# Nanobody mutations against a 4-oxalocrotonate tautomerase-like protein

This site asks a binder to cover small nonpolar patches while accommodating the lysines and carboxylates that lie among them. It is a mostly helical surface on a 4-oxalocrotonate tautomerase-like domain-containing protein from Pseudomonadota, and the binder is a 122-residue nanobody (VHH). Every structure and binding outcome here is computed rather than measured.

Target sequence: MPIIVCNTRAGLDVDIKRKIAKAITIAVNETIKSPLEIISVVFNDLASESSYVGGEPGADTLIMCNIRAGRSDDAKLTLVKKVSAIFSDYAGISEDRIETGLLEFNPKFIIRGGRQLPDPPYA

Starting nanobody: AVQLQASGGGFVQPGGSLRLSCAASGFKFSLYTMGWFRQAPGKEREFVSAIGGILGETYYADSVKGRFTISRDNSKNTVYLQMNSLRAEDTATYYCAASLRLHFTAGAYDYWGQGTQVTVSS

Predicted structure:
Amino acid sequence: MPIIVCNTRAGLDVDIKRKIAKAITIAVNETIKSPLEIISVVFNDLASESSYVGGEPGADTLIMCNIRAGRSDDAKLTLVKKVSAIFSDYAGISEDRIETGLLEFNPKFIIRGGRQLPDPPYA
Amino acid sequence: AVQLQASGGGFVQPGGSLRLSCAASGFKFSLYTMGWFRQAPGKEREFVSAIGGILGETYYADSVKGRFTISRDNSKNTVYLQMNSLRAEDTATYYCAASLRLHFTAGAYDYWGQGTQVTVSS
Repeated sequence: MPIIVCNTRAGLDVDIKRKIAKAITIAVNETIKSPLEIISVVFNDLASESSYVGGEPGADTLIMCNIRAGRSDDAKLTLVKKVSAIFSDYAGISEDRIETGLLEFNPKFIIRGGRQLPDPPYA
Repeated sequence: AVQLQASGGGFVQPGGSLRLSCAASGFKFSLYTMGWFRQAPGKEREFVSAIGGILGETYYADSVKGRFTISRDNSKNTVYLQMNSLRAEDTATYYCAASLRLHFTAGAYDYWGQGTQVTVSS
């Protein structure tokens, strides 16, 4: 953790996904100080029947930033703003069609390699 | 407080060179796209060049491509514009600007410097 999940109907090719993943990884490292090797970026390519907005078929991209609790509000807001901007810039999608949110997890309840994670670096 | 301080302007003959600098403070420089814009008297502010913060991609207006080079030094929070083969039509006030977005219109930039004058005349 962090784990950044991008749910999208954008139909991105592999090269665009690679650029987005690299850019998000760097942005997470710089904003909340997580080591690069534990930052995950996941793409879920959604079929047209798998995404709805207001009860209607929609093309929105939904991004979830899953992080350990313990960072400042400023760092968290900067992260979600930058993740949204990165996706928009590289995917060529208006931010009006992107929603980016953040979930915090208690570090005690995160297991990596069979071990609890320590508290995160302050940011 | 966010500050962008552009410098390096001056007078130069056609075919000459200048290097502009823009020192930034008050925001996380490495996350921001840095852009250069210019405005000549009686004209609208126009895009010159931009460099992305994260991956460092560079972009140029057609009118300056091949002659101008944008670069950045994140350790010094500074963006540069190397201007070679200068022409009379390059005469303008040059402004640096910053945005979290990669964009080519002035309205998309959040922070602006006061500008530096570049004058190209024989």

Numbering is sequential along each chain and follows no antibody scheme.

In the starting model, Ser30 of the binder's CDR1 hydrogen-bonds to target Glu30, while Leu31 touches target Ala27. From CDR2, Ile54 and Leu55 lie against the helix carrying target Ala23, and Glu57 meets target Tyr90. From CDR3, Leu100, Arg101 and Leu102 follow the target helix from Lys82 to Asp89. This design is the first running best, and each mutant is made from the running best of the moment.

## L31Y

The L31Y mutant is compared with the running best, and its predicted binding is far worse. Binder Leu31 rests against target Ala27 and hydrogen-bonds through its backbone to target Lys82. With tyrosine, the nanobody cannot be placed reliably, so there are no new contacts to examine. The larger ring may not fit where leucine does. Leu31 stays.

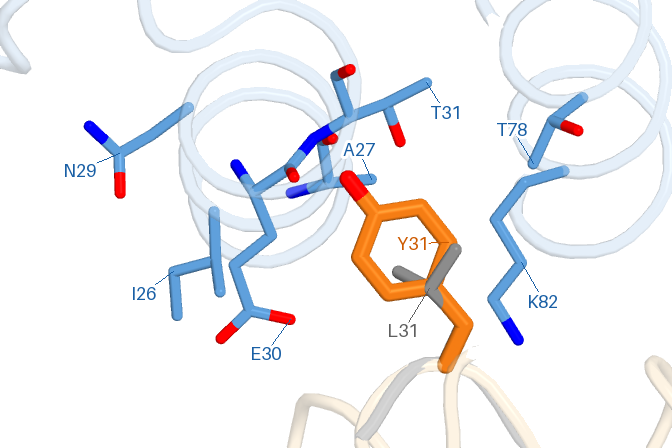
L31Y laid onto the earlier pose near target Ala27, Thr31 and Lys82, with the old side chain gray, the new one orange and target residues blue. In every panel, a dashed line is a polar contact in that particular model; the text counts only contacts that most of the models share.

## I54L/L102I

For binding to the target, I54L/L102I is predicted to be beneficial. In CDR2, Leu54 keeps the isoleucine's contacts with target Ala23, Ile26, Ala27 and Lys82, and also reaches Ile86. In CDR3, Ile102 preserves the packing and backbone hydrogen bond with target Asp89 and adds contact with Tyr90.

Both mutations change branching without changing size, which plausibly fits nonpolar surface more closely to the target. Neither is tested alone, so the gain belongs to the pair. This mutant becomes the running best.

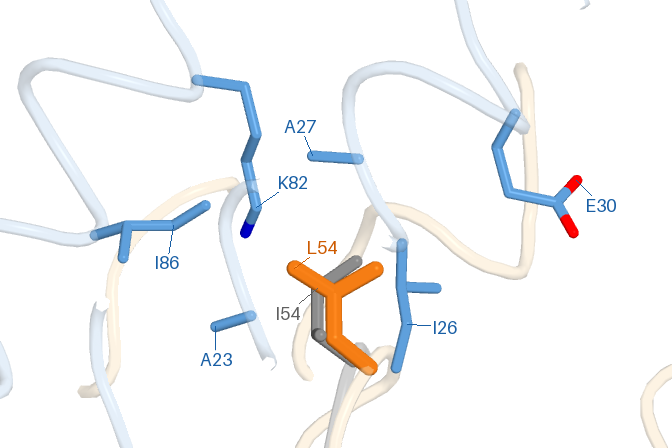
I54L among target Ala23, Ile26, Ala27, Lys82 and Ile86.

## L100I/I102P

The L100I/I102P double substitution sharply reduces predicted affinity for the target. In the running best, the backbones of binder Leu100 and Ile102 hydrogen-bond to target Lys82 and Asp89, respectively. The mutant yields no trustworthy complex. Proline lacks an amide hydrogen and restricts the backbone, while isoleucine branches close to it, so either could disturb CDR3. Neither is kept.

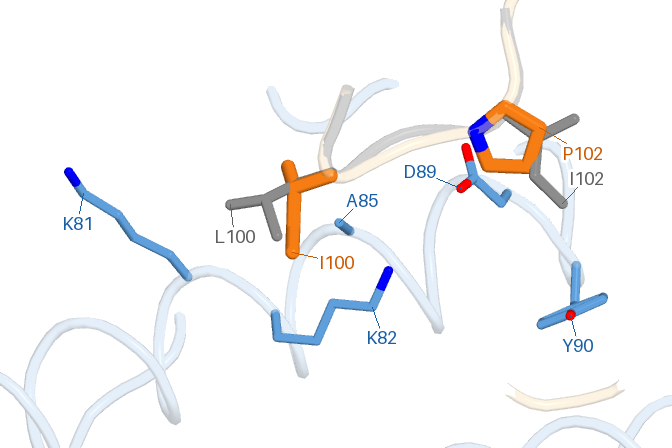
L100I/I102P superimposed on the earlier pose beside target Lys82, Asp89 and Tyr90.

## L55F

L55F, within the binder's CDR2, disfavors binding in the prediction. Leu55 sits against target Lys22, Ala23 and Tyr90. Phenylalanine retains these partners and extends to target Lys19, but neighboring binder Leu54 loses touch with target Ala27. The ring may gain its reach at the expense of its neighbor's fit. Leu55 stays.

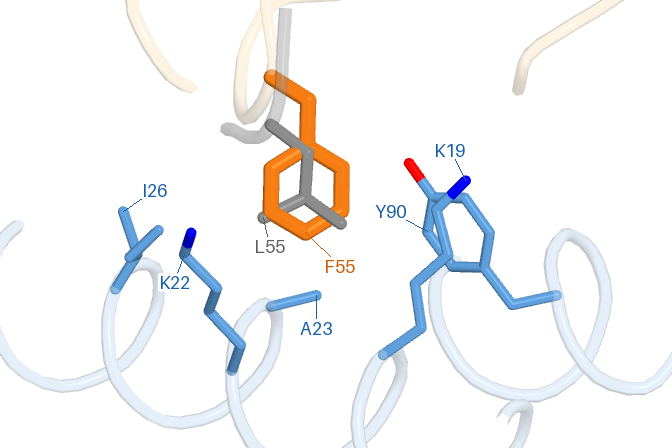
L55F beside target Lys19, Lys22, Ala23 and Tyr90.

## L55V

Set against the running best, the L55V mutant has far worse computed binding. Its placement on the target is uncertain. Valine is nonpolar but shorter than leucine, and probably cannot span target Lys22, Ala23 and Tyr90. Together with L55F, this suggests that binder position 55 depends on shape as well as hydrophobicity. The mutation is dropped.

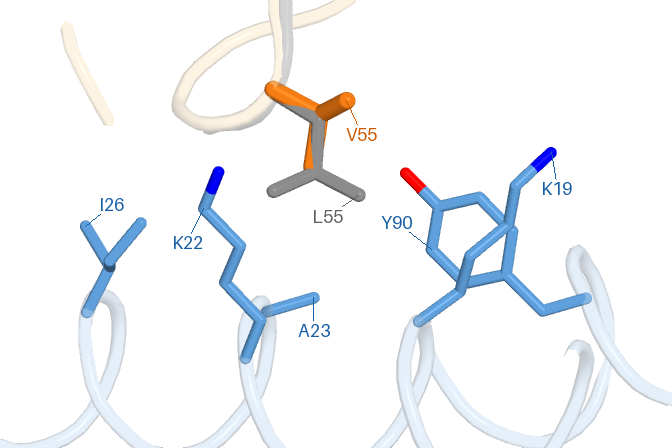
L55V laid onto the earlier pose near target Lys22, Ala23 and Tyr90.

## I102H

For modelled binding to the target, I102H is very harmful. Binder Ile102 lies against target Asp89 and Tyr90, whereas the histidine mutant has no dependable bound arrangement. A flat, polar imidazole is probably a poor replacement for the branched hydrocarbon beside the tyrosine ring. Ile102 is retained.

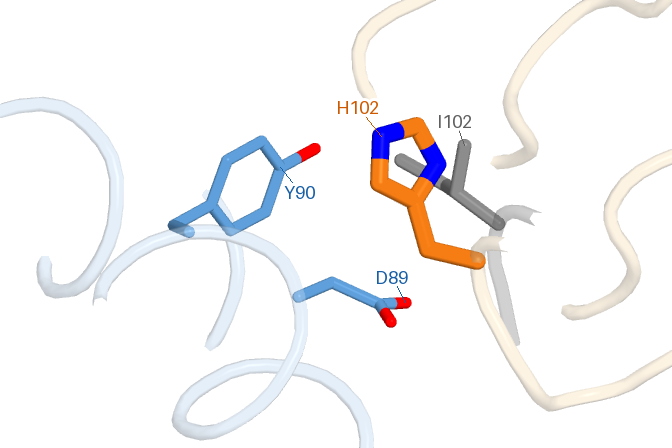
I102H overlaid on the earlier pose with target Asp89 and Tyr90.

## L55V/I102K

The L55V/I102K substitutions greatly reduce expected affinity for the target. Both original binder residues touch target Tyr90, one from CDR2 and one from CDR3, and no reliable complex emerges once they are replaced. L55V alone already causes a large predicted loss, so this says little about lysine, except that a positive charge near target Asp89 does not rescue the mutant. Both mutations are discarded.

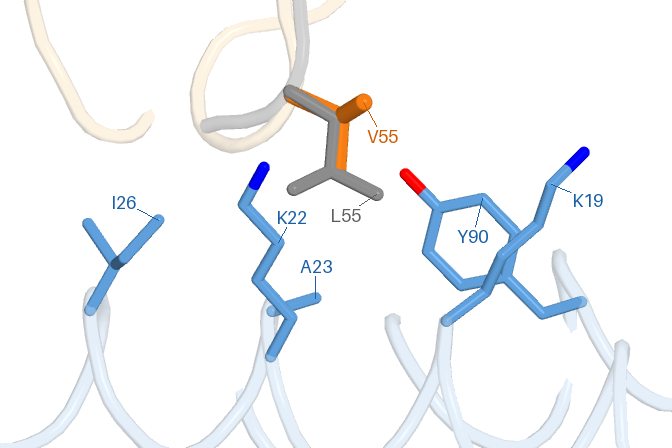
The L55V mutation of this pair, placed on the earlier pose near target Lys22, Ala23 and Tyr90.

## R101N

R101N, within CDR3, strongly disfavors predicted binding. Binder Arg101 forms salt bridges with target Asp89 and Glu95, hydrogen-bonds to Ser88 and lies along Ala85 and Asp89. The asparagine mutant cannot be positioned with confidence. Asparagine can form hydrogen bonds, but it is short and neutral, and presumably cannot sustain this network. Arg101 stays.

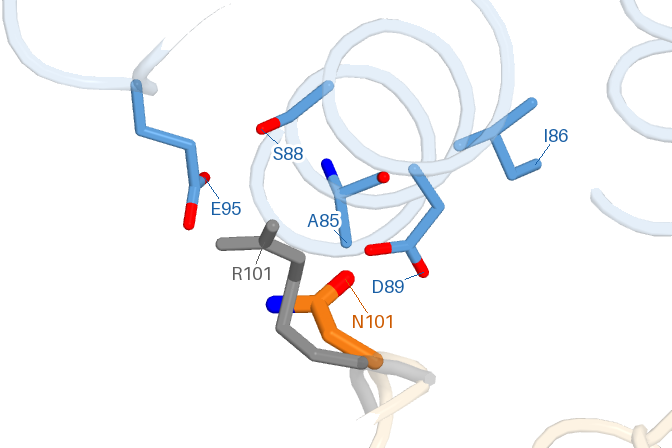
R101N laid onto the earlier pose beside target Ala85, Ser88, Asp89 and Glu95.

## L54N

The L54N mutant is weighed against the running best, and its modelled binding is far worse. Binder Leu54 occupies a largely nonpolar patch made of target Ala23, Ile26, Ala27 and Ile86, with Lys82 alongside. The prediction gives no credible placement for the mutant. An amide here would likely give up water without finding good hydrogen-bond partners in return. Leu54 is retained.

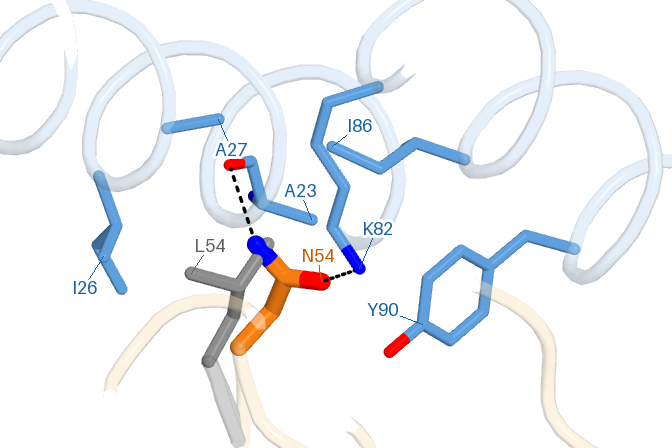
L54N with target Ala23, Ile26, Ala27 and Ile86.

## L31D/L100W

For binding to the target, L31D/L100W is computed to be very harmful. Binder Leu31 and Leu100 both hydrogen-bond to target Lys82 through their backbones, and the mutant leaves no reliable structure in which to check those bonds. Aspartate brings a negative charge near target Glu30, while tryptophan adds bulk to CDR3. This pair alone cannot show which change is responsible, and the running best is unchanged.

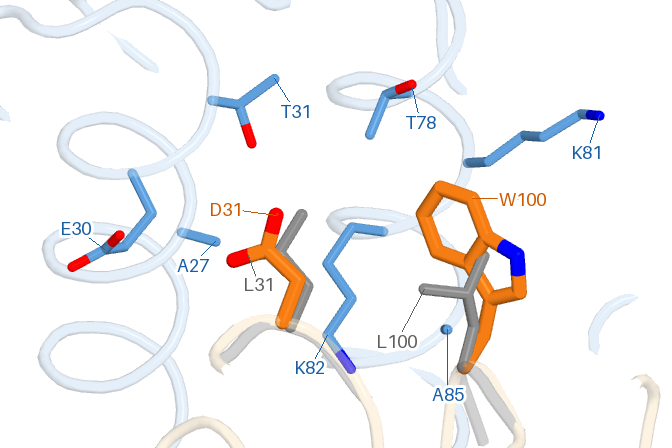
L31D/L100W superimposed on the earlier pose near target Glu30, Thr31, Lys81 and Lys82.

## E57D/I102P

The E57D/I102P substitutions steeply lower predicted affinity. Binder Glu57 hydrogen-bonds to target Tyr90, and binder Ile102 touches the same tyrosine while its backbone bonds to target Asp89. The mutant's binding mode is unresolved. Both mutants containing Pro102 fare badly, which casts suspicion on its backbone constraints, although neither isolates it. The pair is set aside.

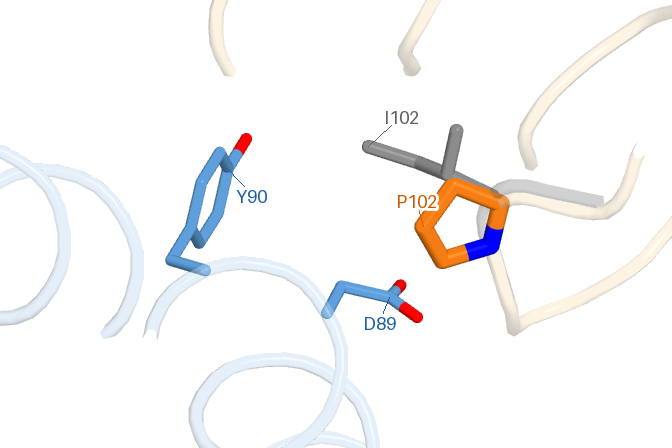
The I102P mutation of this pair, laid onto the earlier pose beside target Asp89 and Tyr90.

## E57D

E57D on its own, within CDR2, favors predicted binding to the target. Like glutamate, binder Asp57 touches target Tyr90 and hydrogen-bonds to it. Elsewhere, binder Leu31 gains contact with target Thr31. The shorter side chain may hold the same bond with less loss of flexibility, though the local contacts do not explain the gain.

This result also points to proline as the likely liability in E57D/I102P. E57D joins I54L/L102I in the running best.

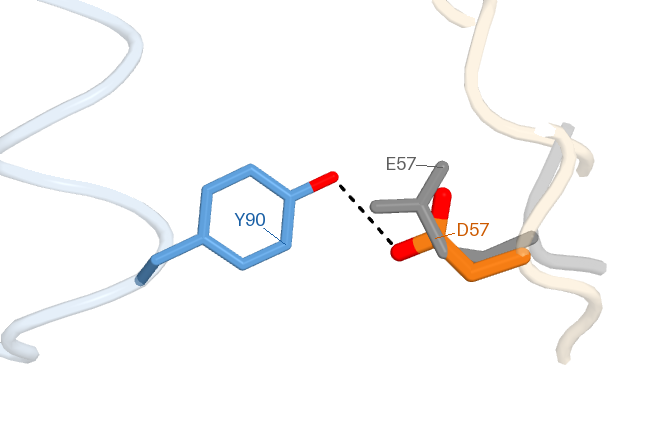
E57D next to target Tyr90.

## I102N

Compared with the new running best, the I102N mutant is predicted to bind far worse. Binder Asn102 keeps both the backbone hydrogen bond and the packing with target Asp89, but loses isoleucine's contact with Tyr90. Binder Leu31 also parts from target Thr31. The backbone bond thus seems insufficient, and the result fits a need for nonpolar contact with the tyrosine, as I102H suggests. Ile102 stays.

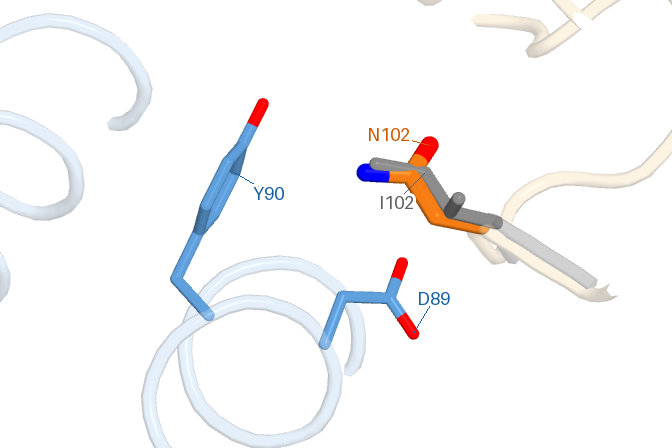
I102N beside target Asp89 and Tyr90.

## R101L

For predicted binding, R101L is severely harmful. No convincing complex is obtained. Leucine could mimic the hydrocarbon stem of binder Arg101 against target Ala85, but offers no polar group to target Ser88, Asp89 or Glu95. Since a polar and a nonpolar replacement both fare badly, arginine's charge and reach probably matter. Arg101 is retained.

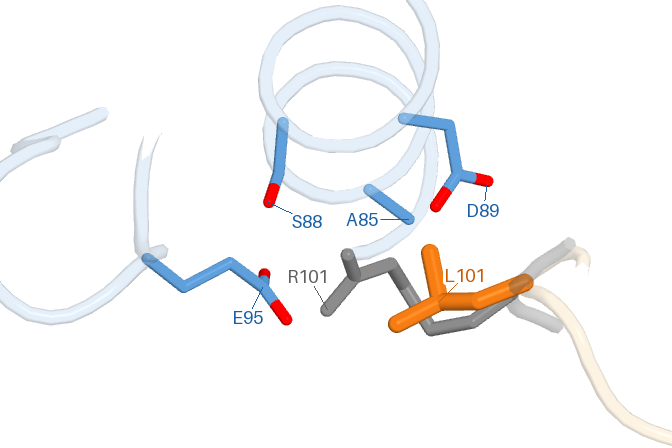
R101L overlaid on the earlier pose near target Ala85, Ser88, Asp89 and Glu95.

## L100W

The L100W substitution greatly enhances predicted affinity for the target. In the running best, binder Leu100 touches target Lys82 and bonds to it through the backbone. Trp100 keeps both interactions and also lies against target Lys81. A broad indole ring suits the long hydrocarbon stems of lysines, which may explain the gain.

In hindsight, L31D is the likelier cause of the loss with L31D/L100W, although that mutant also lacks E57D. L100W is carried forward.

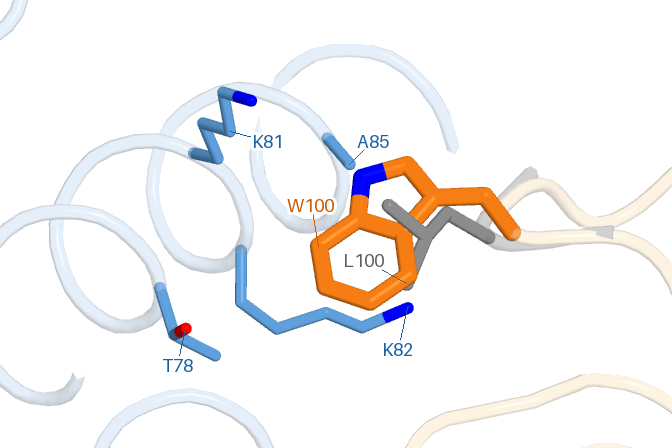
L100W among target Thr78, Lys81, Lys82 and Ala85.

## I54L/E57D/L100W/L102I

The best design overall carries I54L/E57D/L100W/L102I. Its predicted binding is far better than that of the start, and its interface is modelled with confidence.

Final nanobody: AVQLQASGGGFVQPGGSLRLSCAASGFKFSLYTMGWFRQAPGKEREFVSAIGGLLGDTYYADSVKGRFTISRDNSKNTVYLQMNSLRAEDTATYYCAASWRIHFTAGAYDYWGQGTQVTVSS

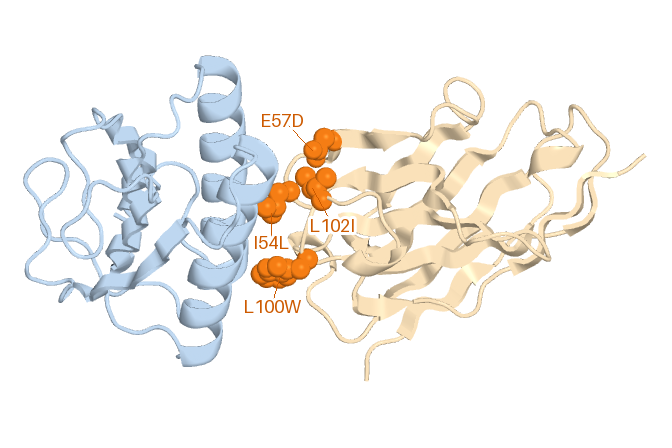
The whole final complex, with the target pale blue, the binder pale orange and the side chains that differ from the start as orange spheres.

In CDR2, the predictions favor leucine at binder position 54, over target Ala23, Ile26, Ala27 and Ile86, and leucine at 55, between target Lys22, Ala23 and Tyr90. At 57, they prefer aspartate to glutamate as the partner for target Tyr90. In CDR1, Leu31 contacts target Thr31 and Lys82, while Ser30 bonds to target Glu30 but is never varied.

In CDR3, they favor tryptophan at 100 against target Lys81 and Lys82, arginine at 101 for target Ser88, Asp89 and Glu95, and isoleucine at 102 against target Asp89 and Tyr90. The advantage of Leu54 and Ile102 over their isomers is seen only jointly.

The predictions argue against tyrosine at binder position 31, asparagine at 54, valine or phenylalanine at 55, shorter neutral residues at 101 and polar residues at 102. Aspartate at 31 and proline at 102 also look unfavorable, on evidence from double mutants alone.